# Side-chain edits to a minibinder against a Chlorobium response regulator

The target was a response regulator from Chlorobium.

Target sequence: MTGNPMDCRKKTILVVDDEHDILAMLQRMLEREGYTVWASDNAEKAILIADVHKAHLNLLLTDVQMPGMNGIEMSAVILSESPALRCIYMSGHIPESIAPMGALKEGVNFIRKPFRVSALTEMVNHTLVTPDLPPPPPQ

Starting binder sequence: NPLENFTPEFREALGRETEEQGFLPSREQIEELVRRFFEKFPNGPSREEIERFIREFIRAAWRRAAQ

Structure prediction before any mutation:
């Protein structure tokens, strides 16, 4: 086994988006880039997937705006059981007054739709190769 | 209702073009694409017309996003 995880292993991404066509596009795009992708169209299924596969999951990629439990609430649940998991958030709309209190930084852990797949994969690669302390739960 | 005419063939072509061009649209862009497509092709377009329309729409959206 080589000592560099990026050289020999696919990284695994859980992608969550309630818009089925967007979810299918994201899955195909990320798989084409070499990632292993698990997809969920709702927060409740995503929480189950993350719990069952926590030892293998490297990144949560989720839309912010979903009916019922939104992506911020969902990620807080997942991170409570997997505090080292890294997260990237997506949104088609960023209301000026609804952005979570300091948790989202565009280009770092947040990307606005529409976007190029290259911009997303650059953000994912940077996130996964940068060692860091586990992020705190959203406040 | 334009969304009632979002056929499997249209959905598949959209998926291929977005993947090939490496561009993820917003939901609003997909809704506009479907609306404009239905307005232009009310009477059952060919597969080639579907693909060309989607390709051109996605290319235009890409150029606007690059600015």
């Amino acid at each position: 086994m080589t000592g560099n995880p990026m050289d020999c292993r696919k990284k695994t991404i859980l992608v969550v988006d309630d818009e089925h066509d967007i979810l299918a596009m994201l899955q195909r795009m990320l798989e084409r880039e070499g990632y292993t992708v698990w997809a969920s169209d709702n927060a409740e299924k995503a929480i189950l997937i993350a719990d069952v596969h926590k030892a293998h999951l490297n990144l949560l990629l989720t839309d912010v705006q979903m009916p019922g439990m939104n992506g911020i609430e969902m990620s807080a649940v997942i991170l409570s059981e997997s505090p080292a998991l890294r997260c990237i958030y997506m949104s088609g709309h960023i209301p000026e007054s609804i952005a979570p209190m300091g948790a989202l930084k565009e280009g770092v852990n947040f990307i606005r739709k529409p976007f190029r797949v290259s911009a997303l994969t650059e953000m994912v690669n940077h996130t996964l190769v940068t060692p860091d302390l586990p992020p705190p739960p959203p406040q | 209702n334009p969304l009632e005419n979002f056929t499997p063939e249209f959905r598949e072509a959209l998926g291929r073009e977005t993947e090939e061009q490496g561009f993820l649209p917003s939901r609003e862009q997909i809704e506009e694409l479907v609306r404009r497509f239905f307005e232009k092709f009310p009477n059952g377009p060919s597969r080639e017309e579907i693909e060309r329309f989607i390709r051109e729409f996605i290319r235009a959206a890409w150029r606007r996003a690059a600015q």

All structures and binding outcomes here were predicted from computed models, not measured.

## Round 1: F6→Y and L24→M

Binder loop residue F6 had no steady target contact. L24, also in a loop, packed against target I22, M25, L26, M29, K113 and F115, and shared a backbone hydrogen bond with F115.

Computed binding was much weaker, and the starting design remained the baseline. The variant could not be placed confidently on the target. Replacing branched leucine with flexible methionine may have loosened a largely hydrophobic anchor, but neither edit was tested alone.

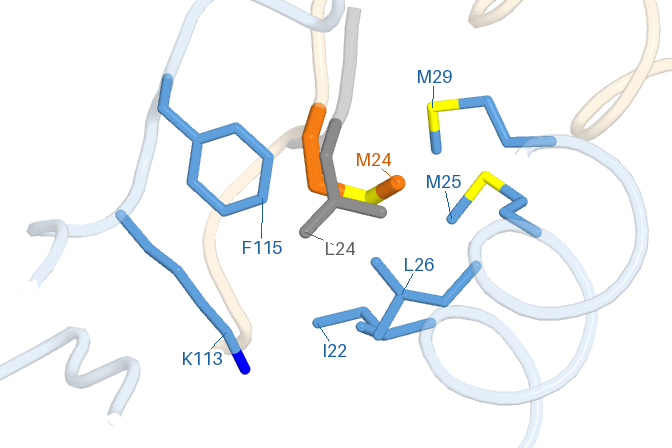
Binder L24→M with target I22, M25, L26, M29, K113 and F115, showing the old side chain in gray, the new one in orange and target residues in blue. Throughout, dashed lines are the polar contacts of just the one model drawn; only those that persist from model to model count as bonds in the text.

## Round 2: E19→F

E19, in the binder's first helix, formed salt bridges with target R28 and R32 and packed against R32.

The modelled interface was likely better than the baseline's, and the edit was kept. F19 lay against target R28, M29 and R32, with a backbone hydrogen bond to R32, while binder G15 gained one to R28. Packing against methionine and the arginine side chains apparently outweighed the lost salt bridges.

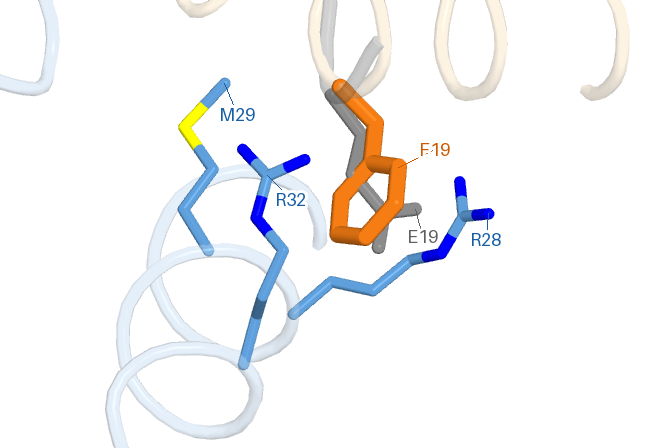
Binder E19→F with target R28, M29 and R32.

## Round 3: G15→V, F19→D, Q29→D and S46→T

Binder G15 and F19 held the contacts just described. Q29, in the second helix, packed against target P114, and loop residue S46 had no steady contact.

Together the edits helped predicted binding, and all four entered the baseline. V15 packed against target A24, M25 and R28, and D19 restored both arginine salt bridges. D29 only grazed P114, and T46 stayed off the target. Binder R16 also gained contact with target R28, and binder R27 with target E19. Combining nonpolar packing with charge pairing plausibly helped, although no edit was isolated.

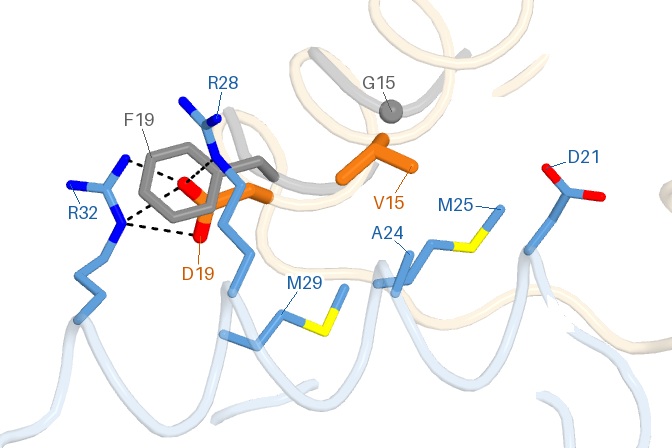
Binder F19→D and G15→V with target A24, M25, R28, M29 and R32.

## Round 4: R16→E

R16, in the binder's first helix, packed against target R28.

Introducing glutamate weakened modelled binding, and the edit was dropped. E16 scarcely reached R28 and formed no salt bridge despite its opposite charge. The longer arginine probably supplied packing that glutamate could not replace.

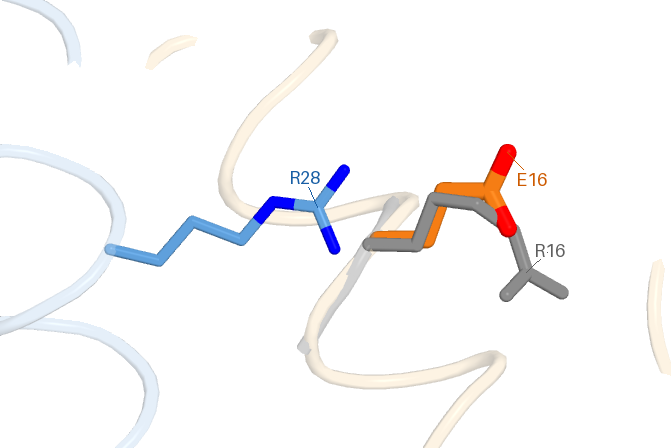
Binder R16→E with target R28.

## Round 5: E9→V

E9, early in the binder's first helix, had no steady target contact.

The variant was predicted to be a much weaker binder and was set aside. V9 also stayed off the target, while binder R16 lost its packing on target R28. The contacts did little to explain so large a change, though valine's low helix propensity may have contributed.

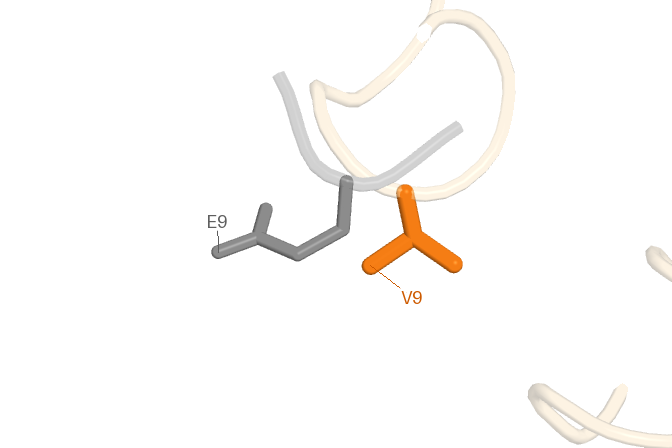
Binder E9→V, with no target residue close enough to draw.

## Round 6: V15→G, T18→A, D19→E and W62→F

Binder V15 packed against target A24, M25 and R28, T18 touched M25, and D19 paired with R28 and R32. W62, in the third helix, rested on target R116.

Computed binding was weaker, so the baseline stood. E19 kept both salt bridges and F62 still met R116, but G15 and A18 only brushed the target. Among other shifts, binder R16 lost target R28 and binder F23 lost target F115. Reduced packing around M25 was a plausible cause, though the four edits could not be separated.

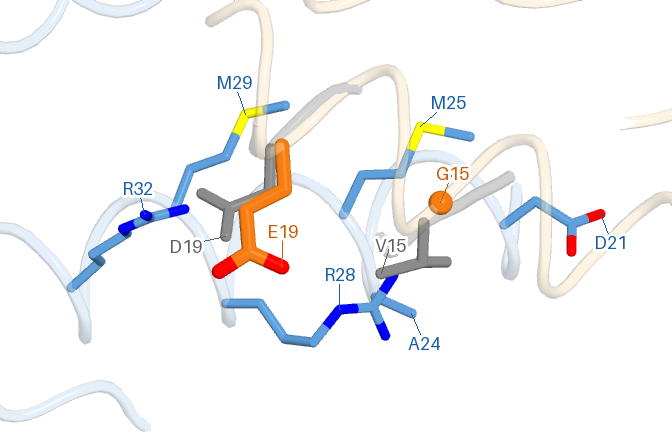
Binder D19→E and V15→G with target A24, M25, R28, M29 and R32.

## Round 7: E31→R

E31, in the binder's second helix, made no lasting contact with the target.

The modelled interface was likely far worse than the baseline's, and the edit was discarded. R31 made no steady contact either. Binder R27 gained a salt bridge with target D18, while binder R16 and D19 lost packing on target R28 and R32, respectively. The charge reversal may have acted indirectly, but the contacts gave no clear mechanism.

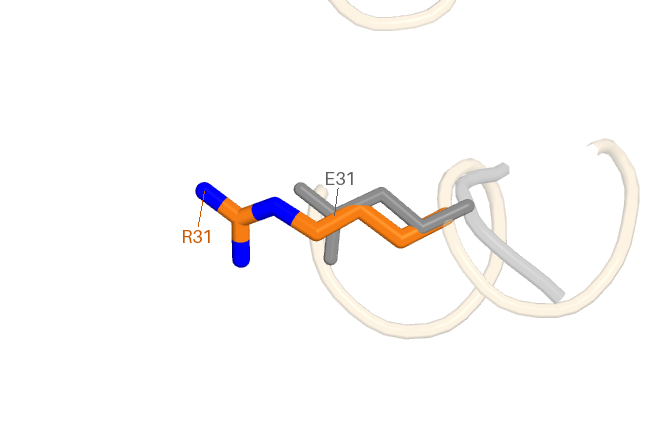
Binder E31→R, with no target residue near enough to show.

## Round 8: L3→M, R11→K, G22→N and R27→D

Binder L3 packed against target D21, and R11 formed a salt bridge with it. Loop residue G22 shared a backbone hydrogen bond with target V117. R27, in the second helix, packed and paired with target E19.

The set hurt predicted binding severely and was not kept. M3 lost contact, K11 retained the salt bridge, and N22 added contacts with target R116, V117 and S118. D27 paired with target K113 but sat close to target D17, D18 and D63, and binder R16 and D19 both lost target R28. Repulsion from the acidic cluster may have outweighed the new hydrogen bonds, although R27→D was not tested alone.

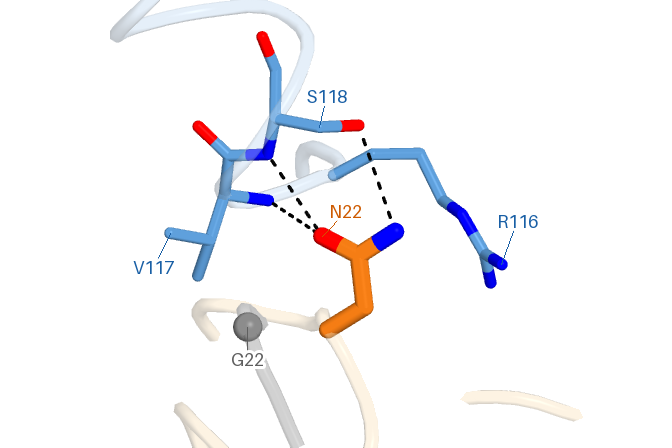
Binder G22→N with target R116, V117 and S118.

## Round 9: I30→L and V34→A

In the binder's second helix, I30 packed against target I22, and V34 had no steady contact.

Introducing both edits improved modelled binding, giving a new baseline. L30 reached target M25 as well as I22, while A34 stayed off the target. Binder L3 moved from target D21 to E19, and binder S26 lost target P114. Leucine may have fitted the hydrophobic surface better, or the smaller A34 may have let the helix settle differently.

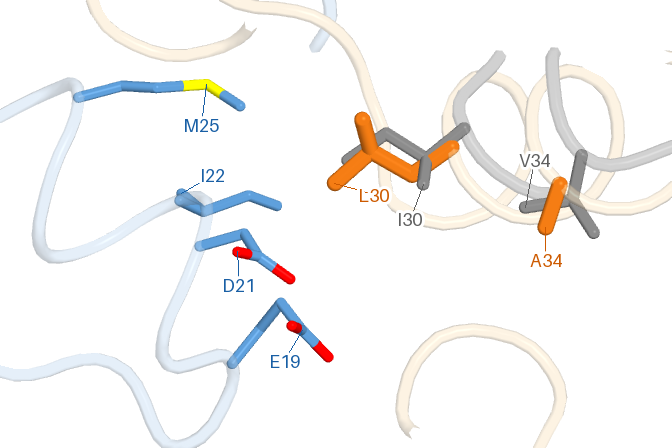
Binder I30→L and V34→A with target E19, D21, I22 and M25.

## Round 10: L3→R, E20→K, P25→R and S26→K

Binder loop residues L3, P25 and S26 packed against target E19, M25 and K113, respectively. E20, in the first helix, had no steady contact.

This variant was predicted to be a far weaker binder and was dropped. No reliable bound arrangement emerged. Four new positive side chains, one replacing the loop's proline and one beside target K113, may have disturbed both loop shape and charge balance.

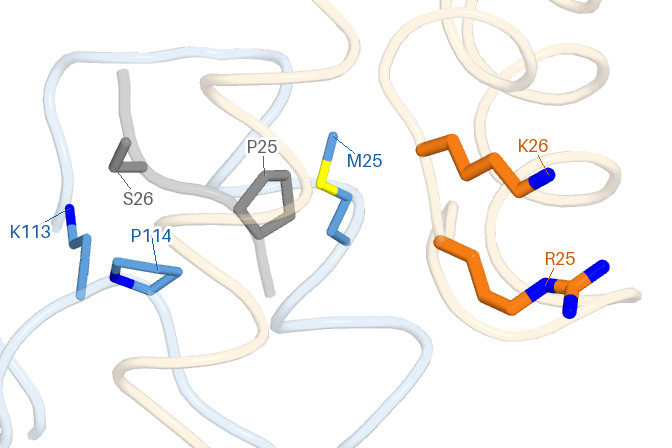
Binder P25→R and S26→K, laid onto the earlier design's pose, with target M25, K113 and P114.

## Round 11: F10→Y and T18→A

In the binder's first helix, F10 had no steady target contact and T18 packed against target M25.

Computed binding was weaker, and the baseline was unchanged. Y10 stayed off the target and A18 still packed against M25. Binder L30 traded target M25 for E19, and binder L3 lost E19, while binder L14 and P25 gained target D21 and I22, respectively. These mixed shifts did not explain the outcome.

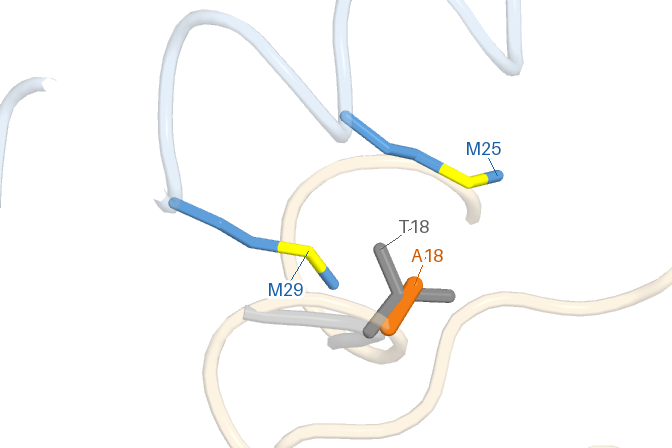
Binder T18→A with target M25 and M29.

## Round 12: T18→A and W62→A

Binder T18 touched target M25, and W62 lay against target R116.

The modelled interface was likely better than the baseline's, and both edits were carried forward. A18 kept M25, whereas A62 hardly reached R116. Binder D19 gained target M29, binder P25 gained target I22, and binder L3 returned to target D21, although binder L30 lost M25.

Round 11 had paired T18→A with F10→Y on the same baseline, so the partner edits accounted for the different outcomes. Removing the bulky tryptophan may have let the binder seat better, but W62→A was never tested alone.

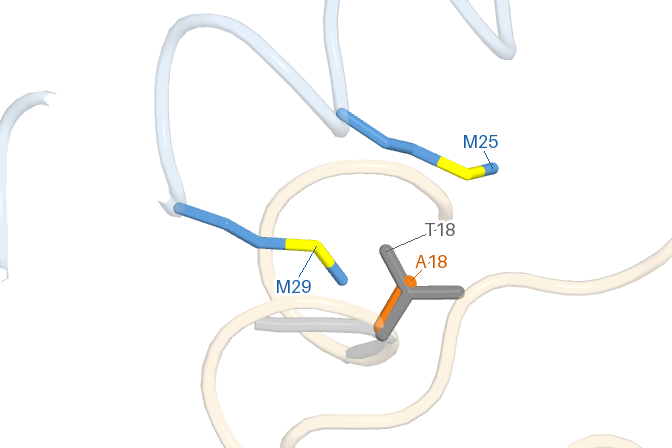
Binder T18→A beside target M25 and M29.

## Round 13: P2→Y and F23→W

Binder P2, near the N-terminus, grazed target E19. Loop residue F23 packed against target P114 and F115.

The pair greatly hurt predicted binding and was discarded. Y2 had no steady contact. W23 kept both partners and added target R116, while binder S26 lost P114. The larger ring may have shifted the loop, or losing the proline may have mattered, but the contacts did not settle this.

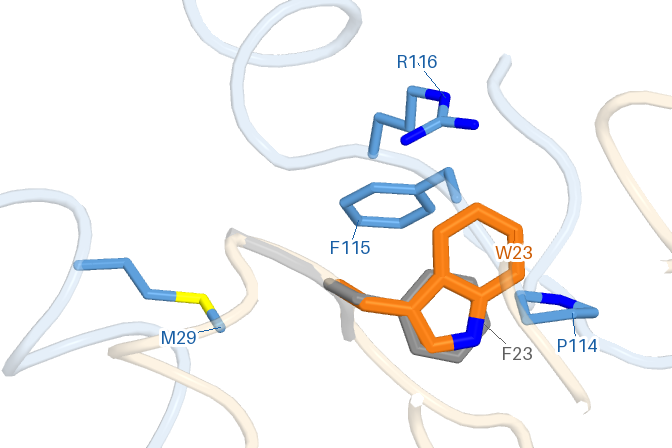
Binder F23→W with target M29, P114, F115 and R116.

## Round 14: P2→N and D19→W

Binder P2 lightly touched target E19. Binder D19 packed against target R28, M29 and R32 and formed salt bridges with both arginines.

Introducing the edits sharply weakened modelled binding, so neither was kept. N2 made no steady contact, and W19 packed only against M29 and R32. Binder L3, V15 and R16 lost target D21, A24 and R28, respectively. Phenylalanine had helped at position 19 earlier, so tryptophan's extra bulk may have displaced the first helix, though P2→N could also have contributed.

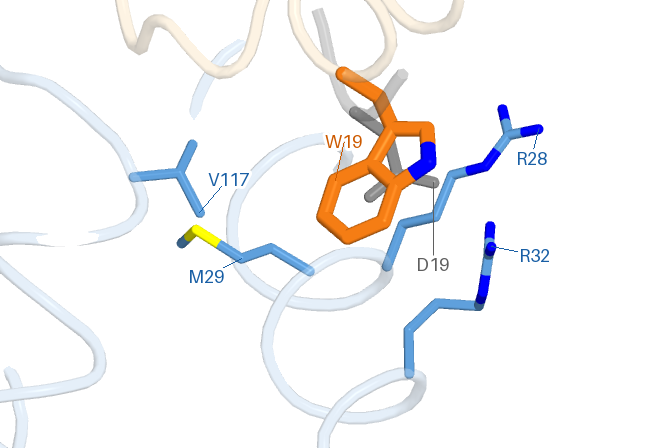
Binder D19→W with target R28, M29, R32 and V117.

## Round 15: S26→F

Binder loop residue S26 packed against target K113 and P114.

The variant was predicted to be a much weaker binder than the baseline and was dropped. F26 kept both contacts and extended to target G92 and H93. The added contacts did not account for the loss. The ring may have crowded the site, or serine may have been needed to cap the start of the second helix.

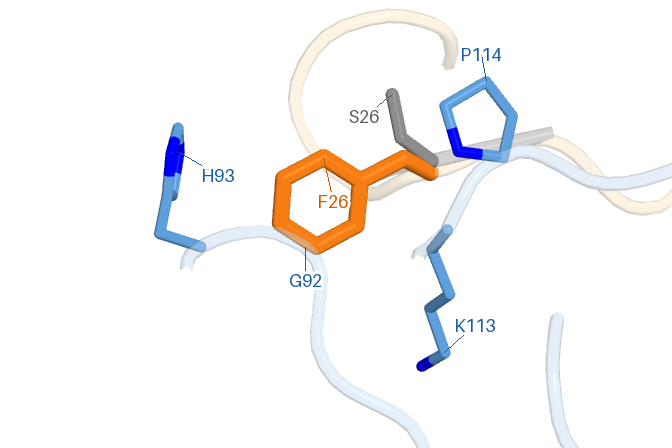
Binder S26→F with target G92, H93, K113 and P114.

## Round 16: P2→A, D19→E, L24→F and A65→M

Binder P2 skimmed target E19, and D19 paired with target R28 and R32. L24 occupied the site around target I22, M25, L26, M29 and F115. A65, in the third helix, just reached target P114.

Computed binding was far weaker, and the baseline stood. A2 gained a backbone hydrogen bond to target E19, and M65 packed against target P114, F115 and R116. However, binder E19 paired only with R32, F24 lost M29, and binder V15, R16 and F23 each lost a contact. A poorer fit at positions 19 and 24 was plausible, but no edit was isolated.

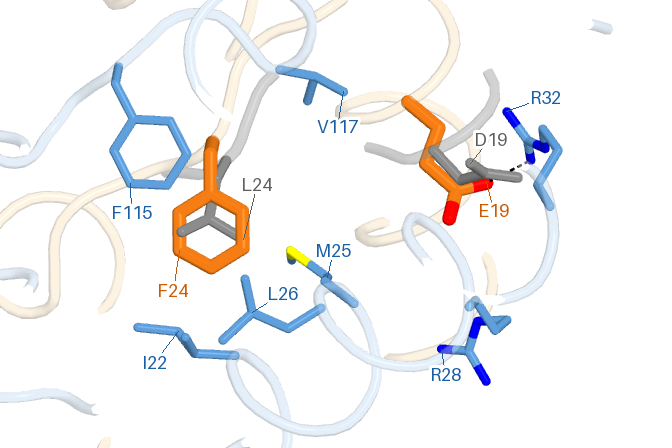
Binder L24→F and D19→E with target I22, M25, L26, R28, R32, F115 and V117.

## Final design

The round 12 design was the best overall, with a confidently modelled interface and predicted binding far better than the start's. It carried G15→V, T18→A, E19→D, Q29→D, I30→L, V34→A, S46→T and W62→A.

Final binder sequence: NPLENFTPEFREALVREADEQGFLPSREDLEELARRFFEKFPNGPTREEIERFIREFIRAAARRAAQ

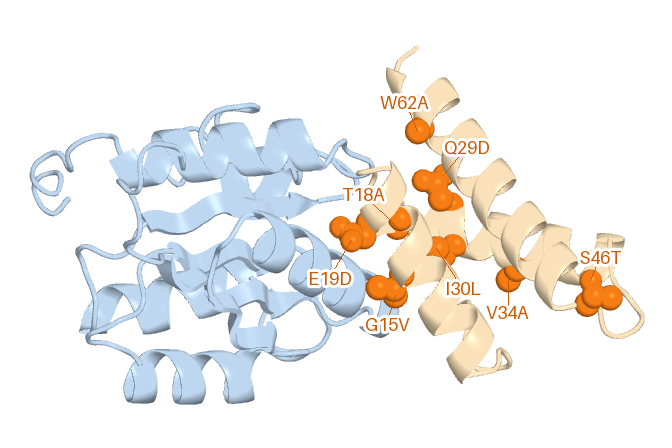
The final complex, with the target in pale blue, the binder in pale orange and side chains that differ from the start as orange spheres.

## What the predictions favored

The predictions favored moderately sized nonpolar side chains over target I22, M25, L26, M29 and F115. Binder L24 made the widest set of contacts there, surrounded by L14, V15, A18, P25 and L30. Binder G22 and L24 hydrogen-bonded to the target backbone at V117 and F115, while F23 and a small S26 covered target K113 to F115.

Around this core, the models favored complementary charges. Binder E12 paired with target R28, and binder D19 with R28 and R32, although phenylalanine also served at position 19. Binder R11 and R27 paired with target D21 and E19, and R16 supplied packing against target R28.

The predictions argued most directly against an acid at binder position 16, a bulky ring at 26, and the edits E9→V and E31→R, even though those two lay outside the interface. Evidence from combined edits also cautioned against replacing L24, tryptophan at 19 or 23, an acid at 27, and added positive charge at 25 and 26. Extra contacts alone were a poor guide to predicted binding.